# Minibinder variants against a trafficking protein particle complex subunit

The target was a trafficking protein particle complex subunit from Mesangiospermae.

Target sequence: MIVCIAVVGHQNNPLYIQSFTEADDALKLHHIVHCSLDVVDERVNNPKKSGPMLNETFLGLLYPTENYKVYGYLTNTKVKFILVTTDLDVRDADVRNFFRRFHSAYLDAVSNPFHVPGKKITSKTFAERVTNIVKSVSFHTTG

Starting binder sequence: SREVRERGKKVLKILRGFFDELIERHSKRFGPLIRSKRRREEMRRGMLAGQEYLLEEYKERILRGEVNPPLLWDLLYDVRKARMAVIKKYLQ

Here is the predicted structure of the unmutated complex.
């Protein structure tokens, strides 16, 4: 189950966050997303060690915890998408598909002429699409 | 109200715990790159000082119940920025 999705700017500035859990858990989820930024920065700023990731936008599993998996995606403009899920058996292919759909929603939101580049995303249409994508996604498959 | 202020105190305690954890993680990550034990301890104290300064700057807003996603993200961003600036200073 997806419990949090975040959009983080190139300078690690927050652009969007949505949690799908109780308010008390939201504080912990913000912290988890914040911790993952160090892993993203390390992978992005150390290309000589990681091989050919510079052409691929899916970062994979960033950071496992006891109760969550955290996945990352990097856009060509260095905007980061962070996904937190309680589904510990999730397949990379399903996460890639989620990020593809999420990226499309993101592009539509930032292409809106009323959107201010570099500022938080406030589009109600974007929030609706994100909620619908999250509700429609089933990560869990045995196999 | 009293209920709001008590919730704010709980939030501050949780946030301080998170930031202390991050100081520990960053000390383990970057400490080995600093050969002097004295300079490693100075870096740790600097990270803590910046964290506590920023927590104090946000304290009253949190105690008034102004804990919302924008405020929380701004605080997390500011504290991380301050911590990274200290680390950069000591890695030179």
């Amino acid at each position: 189950m997806i419990v949090c999705i975040a959009v983080v700017g190139h300078q690690n500035n927050p652009l969007y966050i949505q949690s799908f859990t109780e308010a008390d858990d939201a504080l912990k989820l913000h912290h988890i997303v914040h911790c993952s930024l160090d892993v993203v920065d390390e992978r992005v700023n150390n290309p000589k060690k990681s091989g050919p990731m510079l052409n691929e936008t899916f970062l994979g599993l960033l950071y496992p915890t006891e109760n969550y998996k955290v996945y990352g995606y990097l856009t060509n403009t260095k905007v980061k998408f962070i996904l937190v899920t309680t589904d510990l058996d999730v397949r990379d292919a399903d996460v890639r598909n989620f990020f593809r759909r999420f990226h499309s929603a993101y592009l539509d939101a930032v292409s809106n002429p009323f959107h201010v580049p570099g500022k938080k995303i406030t589009s109600k249409t974007f929030a609706e699409r994100v909620t619908n994508i999250v509700k429609s996604v089933s990560f869990h498959t045995t196999g | 109200s009293r209920e709001v202020r008590e919730r704010g105190k709980k939030v501050l305690k949780i946030l301080r715990g998170f930031f202390d954890e991050l100081i520990e993680r960053h000390s383990k990550r970057f400490g080995p790159l600093i050969r002097s034990k004295r300079r490693r301890e100075e870096m740790r104290r600097g990270m803590l000082a910046g964290q506590e300064y920023l927590l104090e700057e946000y304290k009253e807003r949190i105690l008034r119940g102004e804990v919302n996603p924008p405020l929380l993200w701004d605080l997390l961003y500011d504290v991380r920025k301050a911590r990274m600036a200290v680390i950069k200073k000591y890695l030179q």

Binding was never measured; all structures and outcomes described here are computed predictions.

## Design 1: H26R

The binder was altered by H26R, and its predicted grip on the target loosened. In the starting design, H26 on binder helix 1 lay against target D38 and hydrogen-bonded to it. Arginine could in principle pair with that carboxylate, but its placement was too uncertain for contacts to explain the loss. H26 was retained.

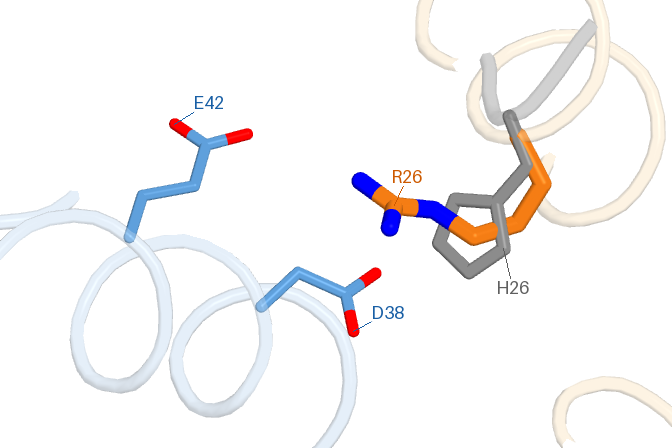
H26R near target D38 and E42, with the old side chain in gray, the new one in orange and target residues in blue. Here and below, any dashes link polar atoms that lie close in one sampled model; the text counts only contacts that most of the models share.

## Design 2: L22D

For the L22D variant, predicted affinity rose relative to the starting design. On helix 1, leucine had rested against target H31 and C35; aspartate stayed against H31 and added a hydrogen bond to it. Elsewhere, binder R25 gained contact with target C35 and a salt bridge to D38, while binder L76 reached target H31. These new polar pairings probably outweighed the lost leucine packing. L22D was carried forward.

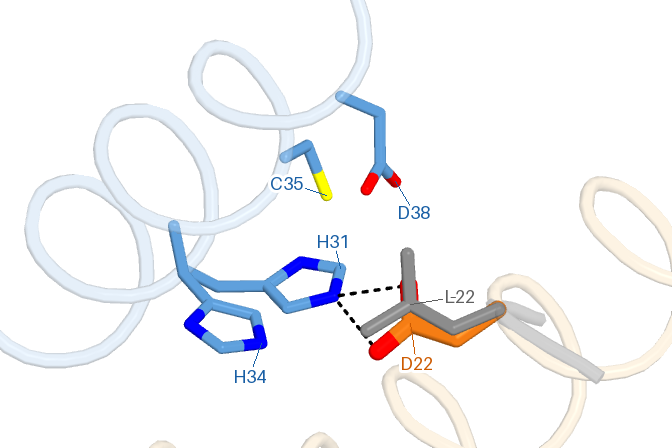
L22D with target H31, H34, C35 and D38.

## Design 3: R25W

With R25W, modelled binding deteriorated sharply versus the best design so far. Arginine on helix 1 had touched target C35 and paired with D38, whereas tryptophan could not be placed reliably. A bulky, neutral ring cannot form that salt bridge, which may have contributed to the loss. The change was dropped.

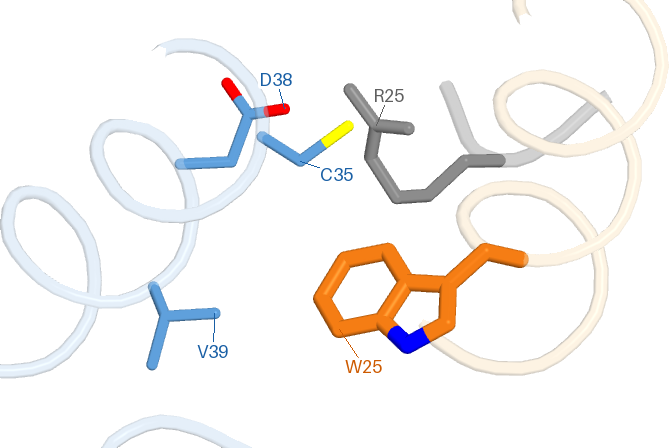
R25W beside target C35, D38 and V39.

## Design 4: R25P

The R25P change severely compromised predicted affinity. No dependable arrangement emerged for proline to compare with arginine's contacts at target C35 and D38. Proline lacks both the positive charge and the backbone NH that a helix uses for hydrogen bonding, so it may have disturbed helix 1 as well as removing the salt bridge. R25 stayed.

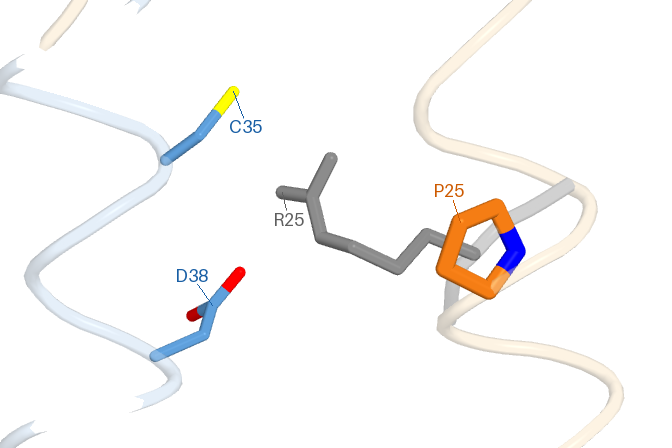
R25P laid onto the earlier design's pose, with target C35 and D38.

## Design 5: L76F

Altering the binder by L76F tightened its predicted hold on the target. On helix 3, phenylalanine met the same target residues as leucine: H30, H31 and H34. Its broad aromatic face plausibly fitted this histidine cluster better. On helix 1, binder V11 gained contact with target L27 as binder L15 lost it. L76F was carried forward alongside L22D.

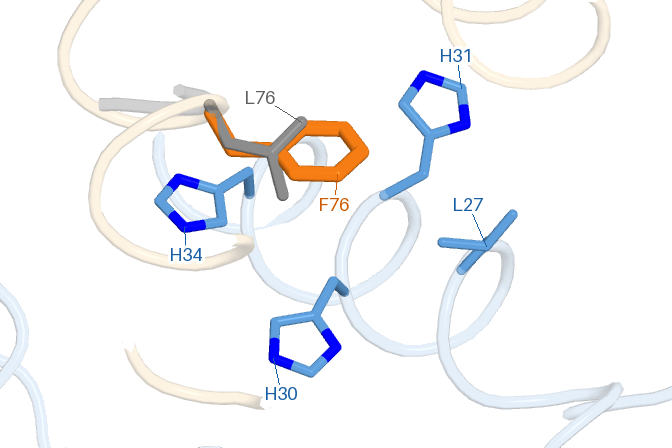
L76F among target L27, H30, H31 and H34.

## Design 6: R25L

For the R25L variant, computed affinity fell relative to the best design so far. Arginine's contact with target C35 and its salt bridge to D38 disappeared, and leucine found no lasting partner. Since leucine sits comfortably in helices, this suggested that arginine's reach and charge mattered in their own right. The change was not kept.

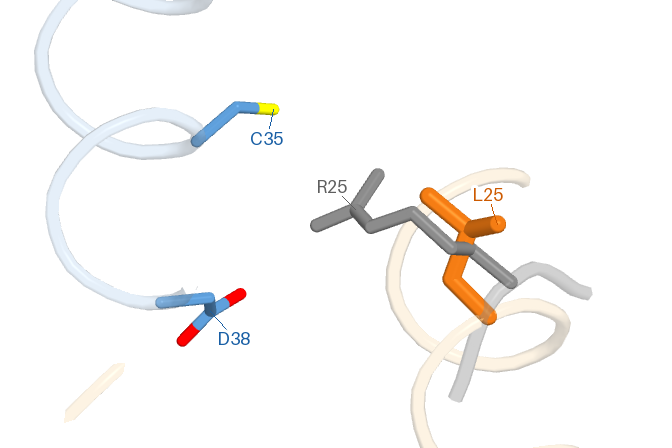
R25L next to target C35 and D38.

## Design 7: H26K

With H26K, predicted binding held about steady. Lysine replaced histidine's hydrogen bond and packing at target D38 with a salt bridge, and binder L72 picked up target A26. However, binder D22 lost its hydrogen bond to target H31 and sat close to the similarly charged target D38. The gains and costs may have cancelled. H26 remained in place.

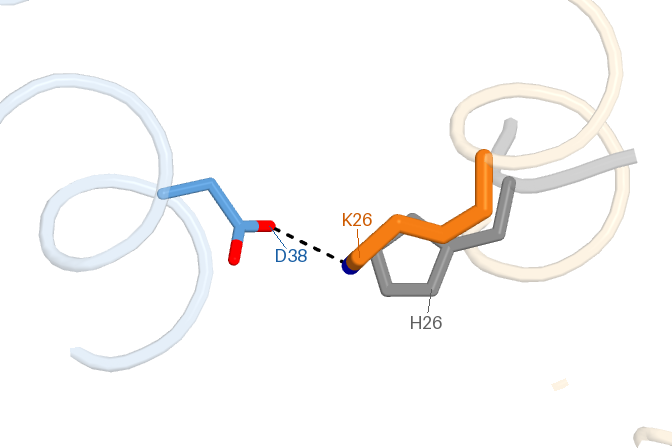
H26K alongside target D38.

## Design 8: P69D

The P69D change boosted predicted affinity. Proline on helix 3 had only grazed target I17 and H30, whereas aspartate hydrogen-bonded to H30. Binder L72 also gained contact with target A26. A short polar side chain appeared to suit the histidine, which can offer a hydrogen bond that proline's ring cannot accept. The best design so far became L22D/P69D/L76F.

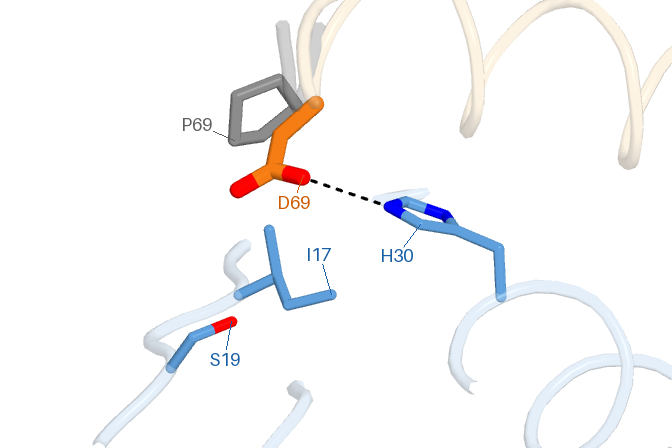
P69D with target I17, S19 and H30.

## Design 9: R80L

When the binder was altered by R80L, its modelled grip weakened. Arginine on helix 3 had lain against target L37 and formed salt bridges with D38 and D41; leucine touched only target H34. Packing was also lost between binder H26 and target D38, and between binder W73 and target H34. A new salt bridge from binder R29 to target D38 apparently could not make up for removing a positive charge from this acidic patch. R80 was retained.

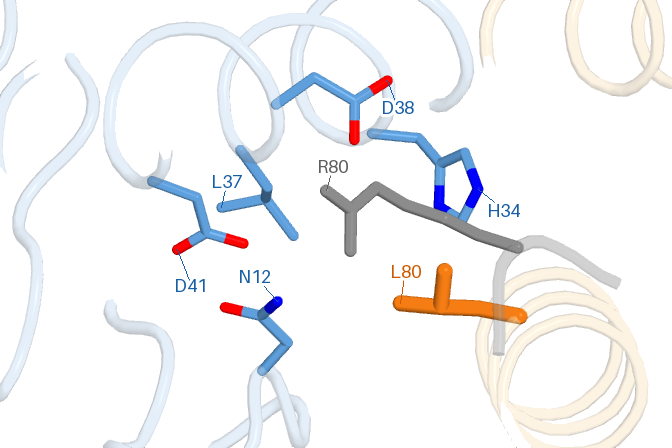
R80L amid target N12, H34, L37, D38 and D41.

## Design 10: D69N

For the D69N variant, expected affinity stayed roughly level with the best design so far. Asparagine preserved the hydrogen bond to target H30 and added contact with I17, while binder W73 lost touch with target V33. That a neutral amide served about as well suggested that hydrogen bonding mattered more here than charge. D69 stayed.

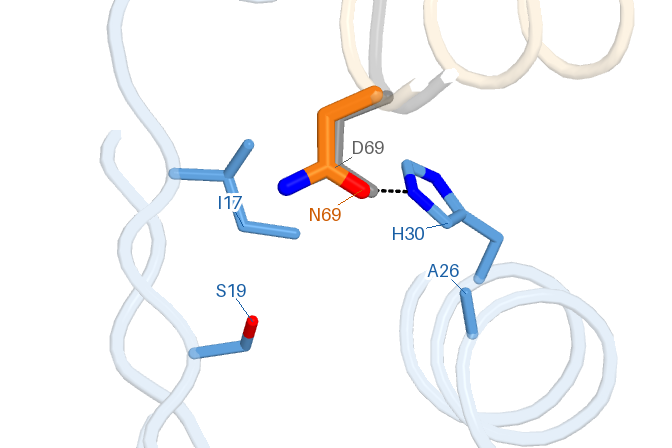
D69N near target I17, S19, A26 and H30.

## Design 11: R29K

With R29K, computed binding was essentially unchanged. R29 on helix 1 had formed a salt bridge with target E42 in the starting design, but only brushed it in the best design so far. Lysine made a similarly faint contact with target D38, so neither side chain seemed to contribute much. The change was not adopted.

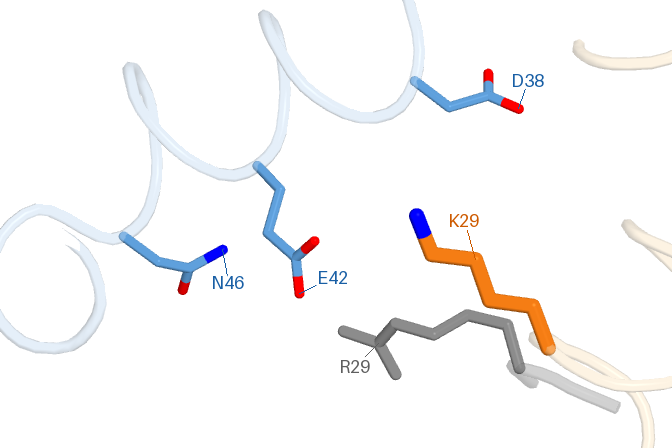
R29K with target D38, E42 and N46.

## Design 12: D69L

The D69L change greatly compromised modelled affinity. Leucine still lay against target H30 but could not hydrogen-bond to it, and binder L72 lost its contact with target A26. Putting a branched hydrocarbon where the histidine had found a polar partner was the likely cost. Aspartate was kept.

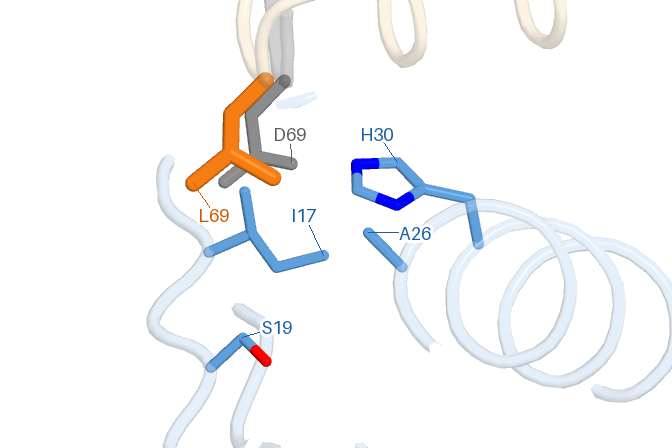
D69L beside target I17, S19, A26 and H30.

## Design 13: R29S

The binder was altered by R29S, leaving its predicted grip much as it was. Arginine's glancing contact with target E42 vanished, and serine made no consistent contact of its own. Together with R29K, this suggested that neither length nor charge was needed at this position. R29 remained.

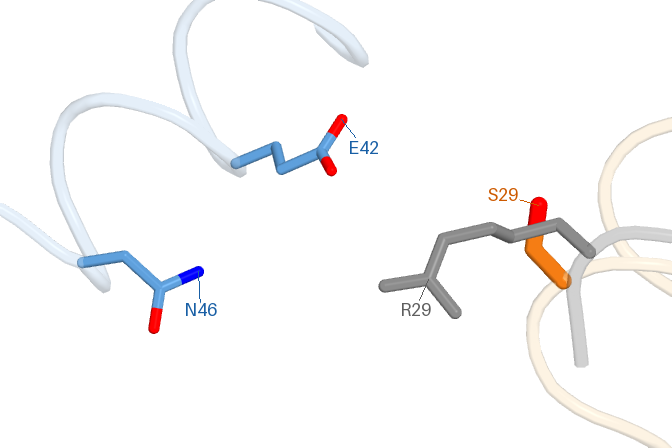
R29S with target E42 and N46.

## Design 14: D69S

For the D69S variant, predicted affinity remained close to that of the best design so far. Serine hydrogen-bonded to target H30 as aspartate had, and binder W73 gained a hydrogen bond to the same histidine. Aspartate, asparagine and serine all made this bond and fared alike, supporting the inference that a small polar partner was enough. D69 was left in place.

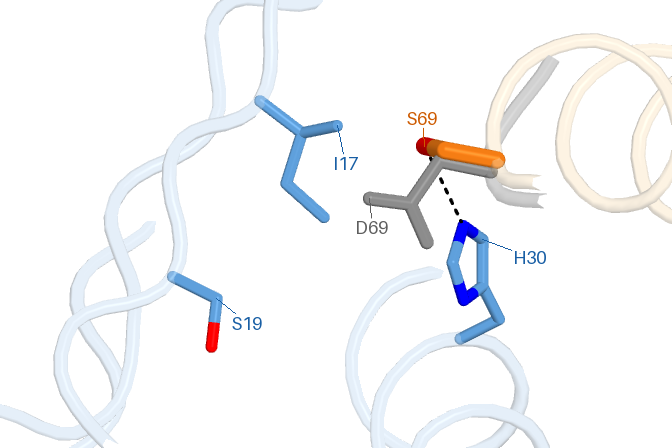
D69S next to target I17, S19 and H30.

## Design 15: W73A

With W73A, modelled binding improved over the best design so far. Tryptophan on helix 3 had spread across target A6, V8, P14, I17, H30, V33 and H34, of which alanine retained only P14 and I17. Meanwhile, binder D69 gained packing and a hydrogen bond with target Q18, plus a hydrogen bond to the backbone of target S19. Removing the large ring may have let the helix settle against that strand, a benefit that tryptophan's extensive contacts would not have suggested. W73A was carried forward.

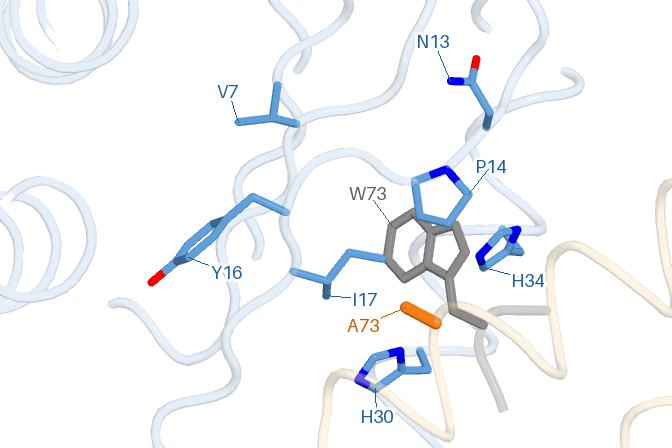
W73A among target V7, N13, P14, Y16, I17, H30 and H34.

## Design 16: V67F

The V67F change left predicted affinity about the same. Valine, in a binder loop, had scarcely reached target L27. Phenylalanine instead rested on target A23, and binder R7 gained a salt bridge to target D24. The contacts did not explain why these additions brought no net benefit. V67 was retained.

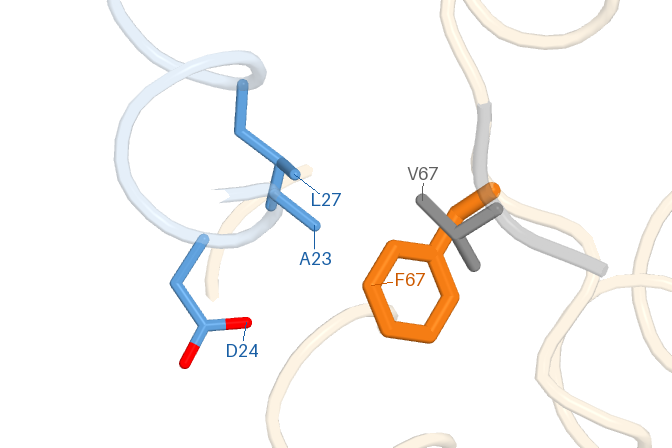
V67F near target A23, D24 and L27.

## The overall best design

The best design was L22D/P69D/W73A/L76F. It was predicted to bind far better than the starting design, and its interface was modelled with confidence.

Final binder sequence: SREVRERGKKVLKILRGFFDEDIERHSKRFGPLIRSKRRREEMRRGMLAGQEYLLEEYKERILRGEVNDPLLADLFYDVRKARMAVIKKYLQ

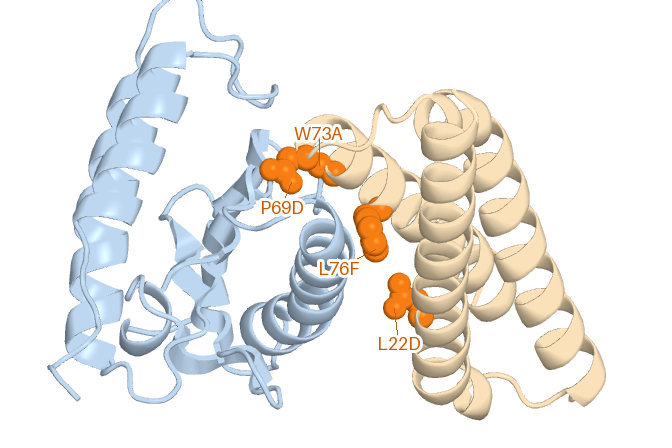
The whole final complex, with the target in pale blue, the binder in pale orange and the side chains of L22D/P69D/W73A/L76F as orange spheres.

## What the predictions favored

The modelled interface rested on binder helices 1 and 3. Opposite the target's acidic D38 and D41, the predictions favored long, positive side chains at binder R25 and R80. Binder position 26 accepted histidine or lysine as a further partner for target D38, but arginine fared worse, so positive charge alone was insufficient.

Around the target's histidines, the predictions favored aspartate at binder position 22 to hydrogen-bond with target H31, and phenylalanine at 76 against target H30, H31 and H34. Binder position 69 preferred a small hydrogen-bonding residue for target H30. Alanine was favored over tryptophan at binder position 73, possibly because it let D69 also reach target Q18 and S19.

Binder V11, I14, L15, F18 and L72 gathered around target L27, binder Y77 lay along the target's N12–P14 loop, and binder D74 paired with target K120. These positions were never varied, so their preferences remained untested. The changes tried at binder positions 29 and 67 made little difference.

The predictions argued against tryptophan, proline or leucine at binder position 25, and against leucine at 69 or 80, each of which put a largely nonpolar side chain where a salt bridge or hydrogen bond had been.